Designing a nanobody against an HCP-like protein from Rhizophagus

The target is an HCP-like protein from the fungus Rhizophagus, and the sequence used here may be just one domain of it.

Target sequence: MDFDINEVKYWYQKSAEIDNKVALYKLGEIFELGNGVNQNEIKAFYFYKLAAEKGCANGKYKLAYYFLHGIIVDVDKKKAFNLYKEAVEEGHENAQKSLALLLEKGEDK

The binder is a nanobody, which starts from this sequence: QVQLQESGGGLVQPGGSLRLSCAASGTLASIEMLGWYRQAPGKERELVASIRNSGLESYAESVEGRFTISRDNVKNTLYLQMNSLKPEDTAMYYCRDFRATSWGQGTQVTVSS

Modelled complex:
């Protein structure tokens, strides 16, 4: 709650040093919401992408949302579907709801 | 629909400043999200700054604190103020509506000693 710029710098450095997928996902949330920092969708996307690349299911779920809705990136529904599917395979419940919605609308292509 | 044209590029020394402009042929205020991208030779195009109709500004880490995106809906112009320029900022710069399917010609920024 009481994050400041120095705490954000600390977590940023810590993530780079230990390559921690959970910390990378948390940085994504911090910048997406603007908790203690200026909201920044480009940084949020960057950190979610890194988290997803490290195998974070929450990161994959969030990254899929960015591709599905064209936030900071061009819309890519196929990539969004694949990312949701990967998150579902790792037990992510909200990704399962999102994947089911895409299948109902025929947007899995 | 709304056509966007980039201008304001040039040659500048390290540490210098430039202001890029992106003139719209129509109503800029109707565009939900606009961005400035850059592409250096042999590199992929990257988004460096974006601005939503709400006023939310977002920046890539490499330019935060040095670049400022803004829009003037009266003049129908998007701007990128670039300060403390570095050689690695050398690139062709493009403005774009996030929903567009094509790119403009861009404006070249060259930062060299």
């Amino acid at each position: 709650m009481d994050f400041d710029i120095n705490e954000v710098k600390y977590w940023y450095q810590k993530s780079a040093e230990i390559d921690n997928k959970v910390a990378l996902y948390k940085l994504g949330e911090i910048f997406e919401l603007g908790n203690g920092v200026n909201q920044n969708e480009i940084k949020a996307f960057y950190f979610y992408k890194l988290a997803a690349e490290k195998g974070c299911a929450n990161g994959k779920y969030k990254l899929a949302y960015y591709f599905l809705h064209g936030i900071i990136v061009d819309v890519d529904k196929k990539k969004a579907f694949n990312l949701y599917k990967e998150a579902v395979e790792e037990g992510h419940e909200n990704a399962q709801k999102s994947l089911a919605l895409l299948l109902e609308k025929g947007e899995d292509k | 629909q709304v056509q966007l044209q980039e201008s304001g590029g040039g040659l500048v020394q390290p540490g210098g400043s430039l202001r890029l402009s992106c003139a719209a042929s129509g109503t800029l205020a109707s565009i939900e999200m606009l961005g400035w991208y850059r592409q250096a030779p042999g590199k992929e195009r990257e988004l460096v700054a974006s601005i939503r109709n709400s006023g939310l500004e977002s920046y890539a880490e490499s330019v935060e604190g040095r670049f400022t995106i803004s829009r003037d809906n009266v003049k129908n112009t998007l701007y990128l103020q670039m300060n403390s320029l570095k050689p690695e900022d050398t690139a062709m710069y493009y403005c774009r509506d996030f929903r567009a399917t094509s790119w403009g010609q861009g404006t070249q920024v060259t930062v060299s000693s």

Residues are numbered sequentially along each chain, not by an antibody scheme. The site on the target combines the helical residues E41, I42, K43, Y46 and F47 with the loop residues Q39, N40, I71, I72 and D74, so it offers charged, polar and hydrophobic groups.

Every structure here, and every statement about binding, comes from computational prediction rather than measurement. Each mutant is made from the best design so far, called the template, and is compared with it.

1. What does M33R, in the binder's CDR1, do to the starting design? It gives a poorer predicted binder. M33 only grazes the target's E41 and I72, and with arginine there the nanobody has no reliable modelled pose. Arginine could in principle pair with E41, but a long, charged side chain may be hard to accommodate beside the hydrophobic I72. The template keeps methionine.

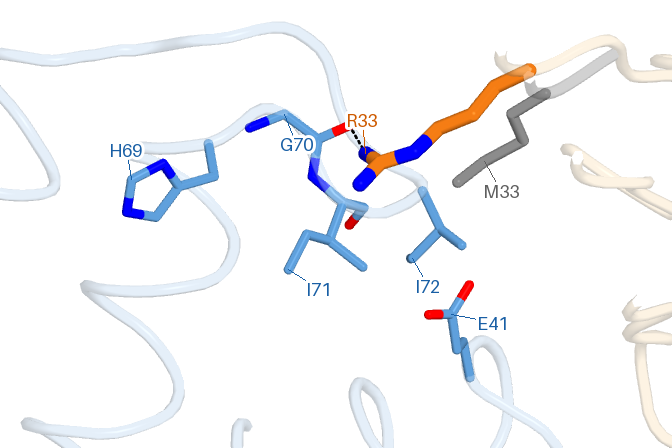
M33R near the target's E41, I71 and I72, with the old side chain in gray, the new one in orange and target residues in blue. Here and below, any dashes link polar atoms that lie close in one sampled model; the text follows the consensus of the predictions, so the two can differ.

2. How does L56F, in CDR2, fare? It is expected to reduce affinity sharply. The binder's L56 rests against the target's Q39 and E41, whose side chains offer nonpolar stems beneath their polar tips. With phenylalanine, no convincing complex emerges, perhaps because the larger, rigid ring cannot fit the same space. Leucine stays.

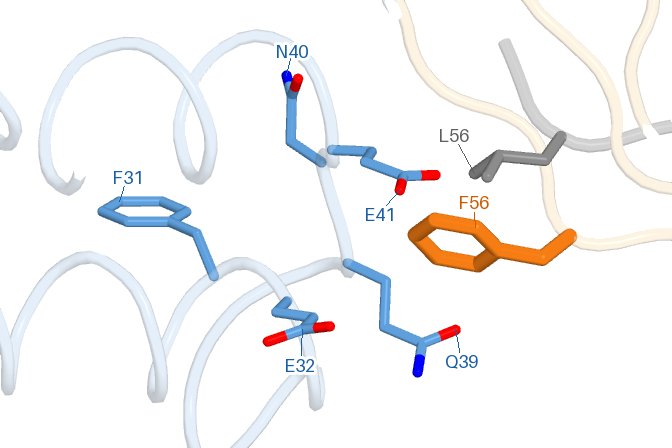
L56F with the target's Q39, N40 and E41, as well as F31 and E32.

3. What comes of Y59D, also in CDR2? This mutant is a better predicted binder. Y59 uses its backbone to hydrogen-bond to the target's N40. Aspartate retains that bond, adds a side-chain hydrogen bond to N40, and forms a salt bridge with the target's K43. A short acidic group seems well matched to a spot where an amide and a positive charge lie close together. Y59D becomes part of the template.

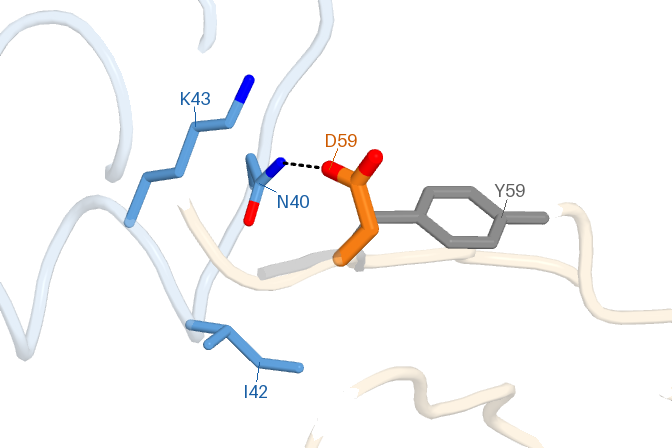
Y59D beside the target's N40, I42 and K43.

4. What happens when S58D in CDR2 is combined with F98G in CDR3? The pair is expected to hurt binding badly. In the template, S58 sits against the target's N40 and I42 and hydrogen-bonds to the backbone of E41, while F98 only brushes I72, V73 and D74. The mutant cannot be placed on the target with confidence. Aspartate may crowd a snug position and bring negative charge near E41, and glycine may loosen CDR3, but the two effects cannot be separated. Neither mutation is kept.

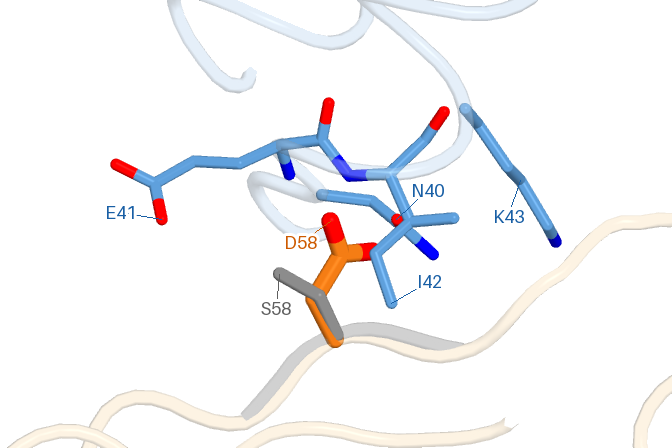
S58D near the target's N40, E41, I42 and K43, with the mutant laid onto the template's pose.

5. How does L56V compare with the template? It is a much poorer predicted binder. Where leucine lies against both Q39 and E41 of the target, valine makes only glancing contact with Q39. Valine is hydrophobic too, but it is a carbon shorter and branches next to the backbone, so it probably lacks the reach. The template is unchanged.

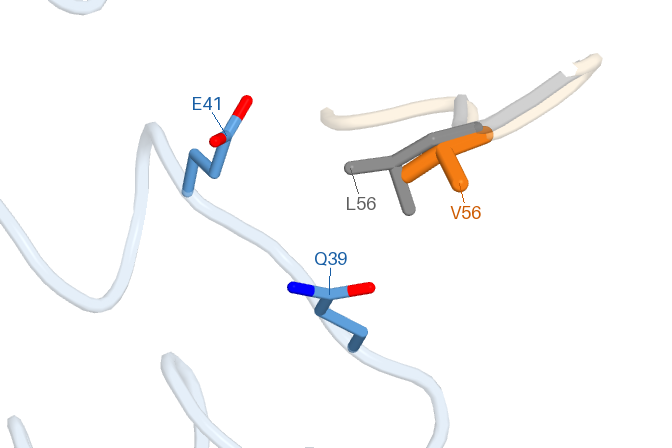
L56V beside the target's Q39 and E41.

6. And what of L56N? It is expected to reduce affinity. Asparagine forms a hydrogen bond to the target's Q39, but gives up leucine's packing against Q39 and E41. Together with the phenylalanine and valine results, this suggests that the position needs a close nonpolar fit, which a new hydrogen bond does not fully replace. L56 remains.

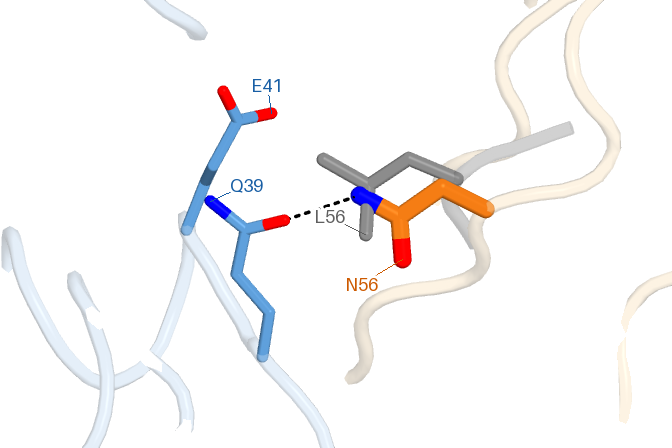
L56N beside the target's Q39 and E41.

7. What is the effect of F98L, in CDR3? The mutation is expected to enhance affinity. The template's phenylalanine skims the target's I72, V73 and D74, whereas leucine settles against I72. The smaller, more flexible side chain appears to fit the isoleucine better than the flat ring does, so extra bulk need not mean extra contact. F98L joins Y59D in the template.

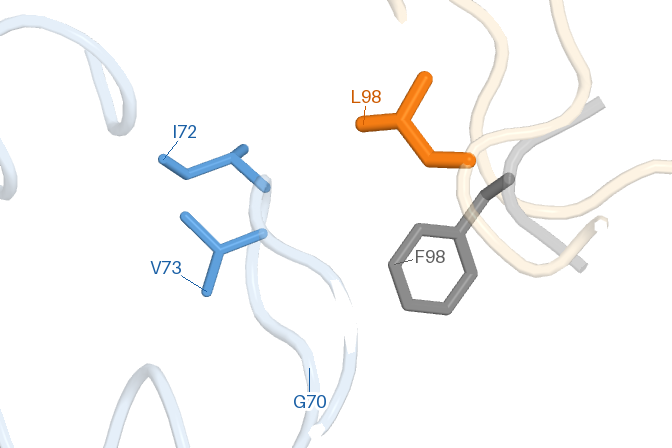
F98L near the target's G70, I72 and V73.

8. What does S54N, in CDR2, bring? Predicted binding is essentially unchanged. Neither serine nor asparagine makes a lasting contact with the target, which probably explains why exchanging one small polar residue for another matters so little. The template keeps serine.

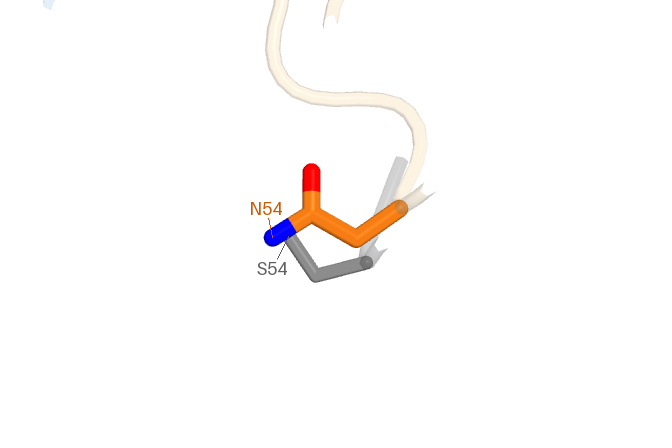
S54N, with no target residue close enough to be drawn.

9. What follows from R52N, in the same loop? A large drop in affinity is predicted. The binder's R52 lies along the target's E41 and forms a salt bridge with it, and the asparagine mutant finds no dependable pose. Being shorter and neutral, asparagine presumably supplies neither the contact surface nor the opposite charge that the glutamate calls for. Arginine is retained.

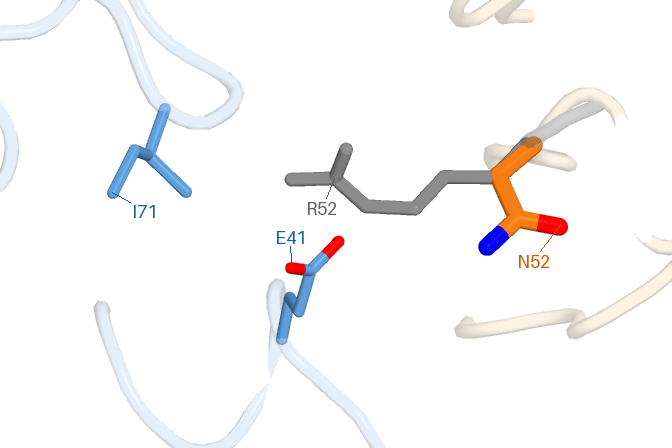
R52N near the target's E41 and I71, with the mutant laid onto the template's pose.

10. Back at binder position 59, how does D59T perform? It is expected to hurt considerably. Threonine preserves the backbone hydrogen bond to the target's N40, but loses aspartate's side-chain bond to N40 and its salt bridge with K43. In the binder's framework, E64 now pairs with K43, while E61 loses its packing against the target's Y46. The substitute salt bridge apparently does not make up for these losses, and D59 stays.

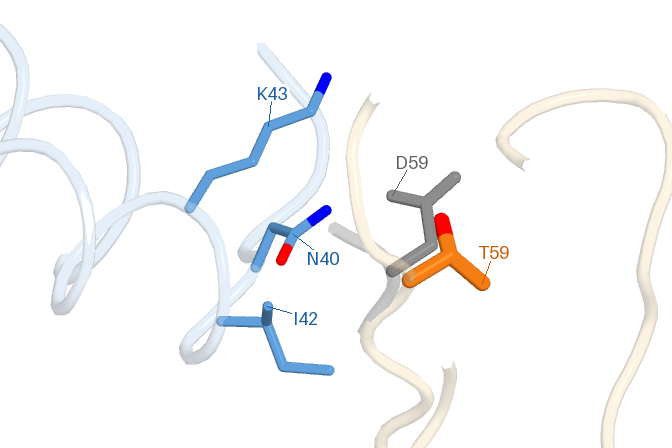
D59T beside the target's N40, I42 and K43.

11. What about D59N, which keeps aspartate's shape and removes its charge? This is a far poorer predicted binder. Again, only the backbone bond to the target's N40 survives at this position, the binder's E64 pairs with K43, and its E61 leaves Y46. The binder's S58 also gains contact with the target's E41. Because asparagine and aspartate are nearly the same size, the result points to the negative charge as what matters. The template does not change.

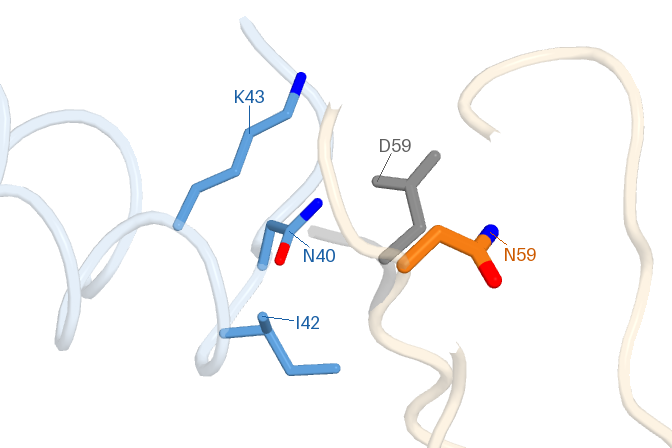
D59N beside the target's N40, I42 and K43.

12. How do M33H in CDR1 and A100S in CDR3 fare together? They are expected to help. In the current template M33 rests on the target's I72, whereas histidine only lightly touches E41 and I72. A100 grazes the target's D74, and serine has no persistent contact at all. These lighter contacts do not explain the gain, and neither mutation is tested alone, so neither can take the credit. Both enter the template.

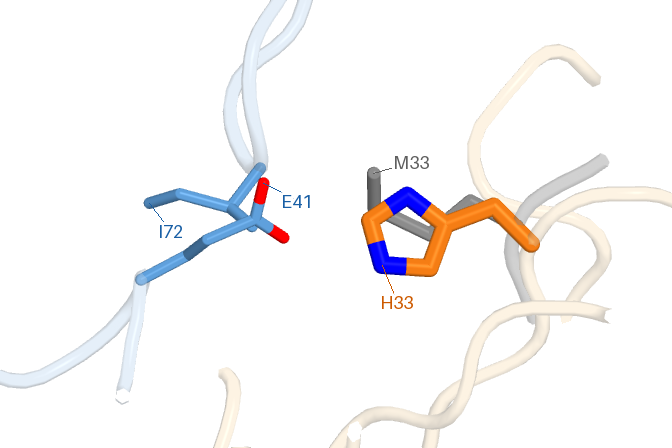
M33H near the target's E41 and I72.

13. What does D59Y, a return to the starting residue, do in this template? It makes a poorer predicted binder. Tyrosine keeps the backbone bond to the target's N40, but the side-chain bond and the salt bridge with K43 disappear. Nearby, the binder's E61 shifts its packing from Y46 to K43, E64 forms a salt bridge with K43, and S58 gains contact with E41. As with threonine and asparagine, rearranged neighbors seem unable to replace an acid at position 59. Aspartate is kept.

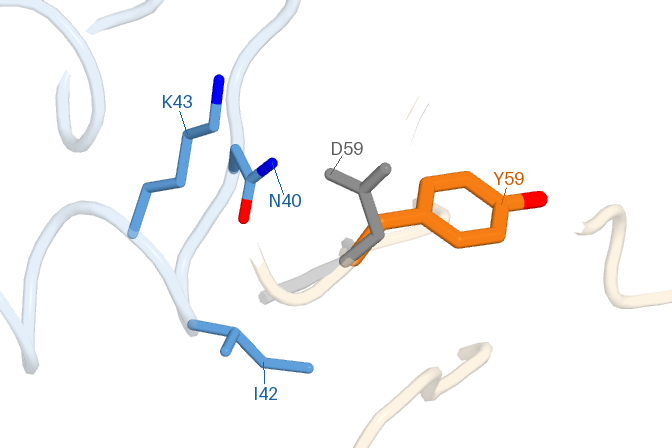
D59Y beside the target's N40, I42 and K43.

14. What results from pairing S58D with R96M, in CDR3? Affinity is expected to fall steeply. The template's S58 fits against the target's N40 and I42 and bonds to the E41 backbone, while R96 forms a salt bridge with D74. With both replaced, no trustworthy pose is found. S58D is common to this mutant and mutant 4, which makes it a suspect, but each time a second mutation could be responsible. Both mutations are discarded.

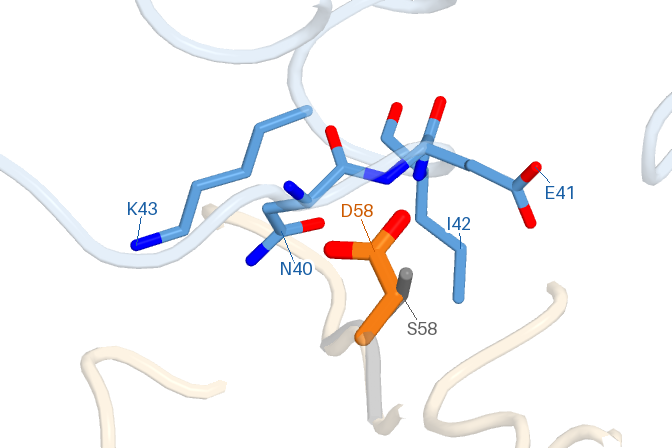
S58D near the target's N40, E41, I42 and K43, with the mutant laid onto the template's pose.

15. What does R96H do on its own? It is expected to make little difference to binding. Arginine's salt bridge with the target's D74 is lost, and histidine makes no stable contact in its place. That bridge therefore seems to contribute little, perhaps because water competes for both charges. This adds to the suspicion of S58D in mutant 14, although methionine need not behave like histidine. The template keeps R96.

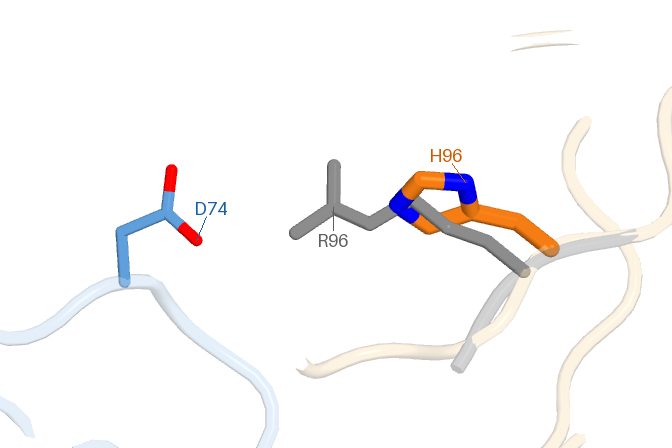
R96H near the target's D74.

16. How does R52H combined with D59Y turn out? The result is a much poorer predicted binder. The template's R52 packs and pairs with the target's E41, and its D59 engages N40 and K43; without them, the model gives no credible pose. D59Y alone is expected to hurt less and still yields a pose, so R52H probably adds to the damage. That fits R52N, since histidine is also shorter than arginine and mostly uncharged. Neither mutation is adopted.

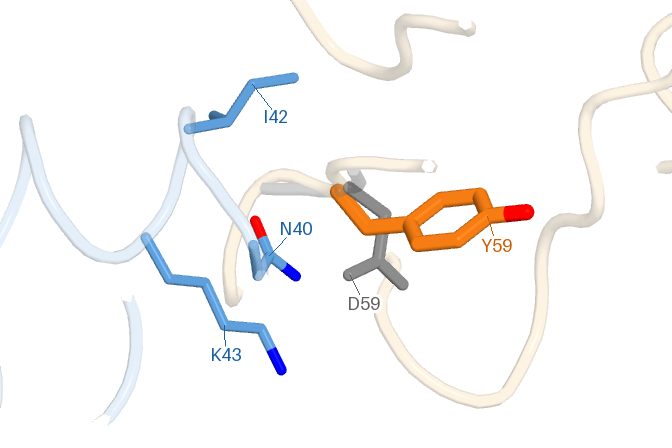
D59Y near the target's N40, I42 and K43, with the mutant laid onto the template's pose.

The best design overall is mutant 12, which carries M33H, Y59D, F98L and A100S. It is a far better predicted binder than the starting nanobody, though its modelled interface is only moderately certain.

Final sequence: QVQLQESGGGLVQPGGSLRLSCAASGTLASIEHLGWYRQAPGKERELVASIRNSGLESDAESVEGRFTISRDNVKNTLYLQMNSLKPEDTAMYYCRDLRSTSWGQGTQVTVSS

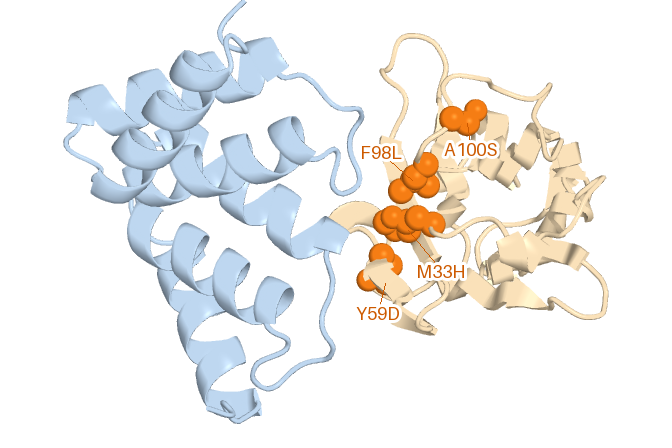
The whole final complex, with the target in pale blue, the binder in pale orange and the side chains that differ from the start as orange spheres.

What does this target want from a binder? The predictions favor an interface carried by CDR2 against the target's stretch from Q39 to K43. They favor a long, positive arginine at binder position 52 for E41, leucine at 56 to fit against Q39 and E41, and a negatively charged aspartate at 59 for N40 and K43. The small serine at 58, bonded to the E41 backbone, also looks worth keeping, though it is never changed alone.

On the hydrophobic part of the site, the predictions prefer leucine to phenylalanine at binder position 98, against the target's I72. The framework adds L47 against I42 and I72, and E61 against K43 and Y46, both untested. H33 and S100 are favored as a pair, while asparagine at 54 and histidine at 96 appear neutral.

The changes to avoid, by these predictions, are a shorter, uncharged residue at 52, a bulkier, shorter or polar one at 56, loss of the acid at 59, arginine at 33 and, less certainly, aspartate at 58.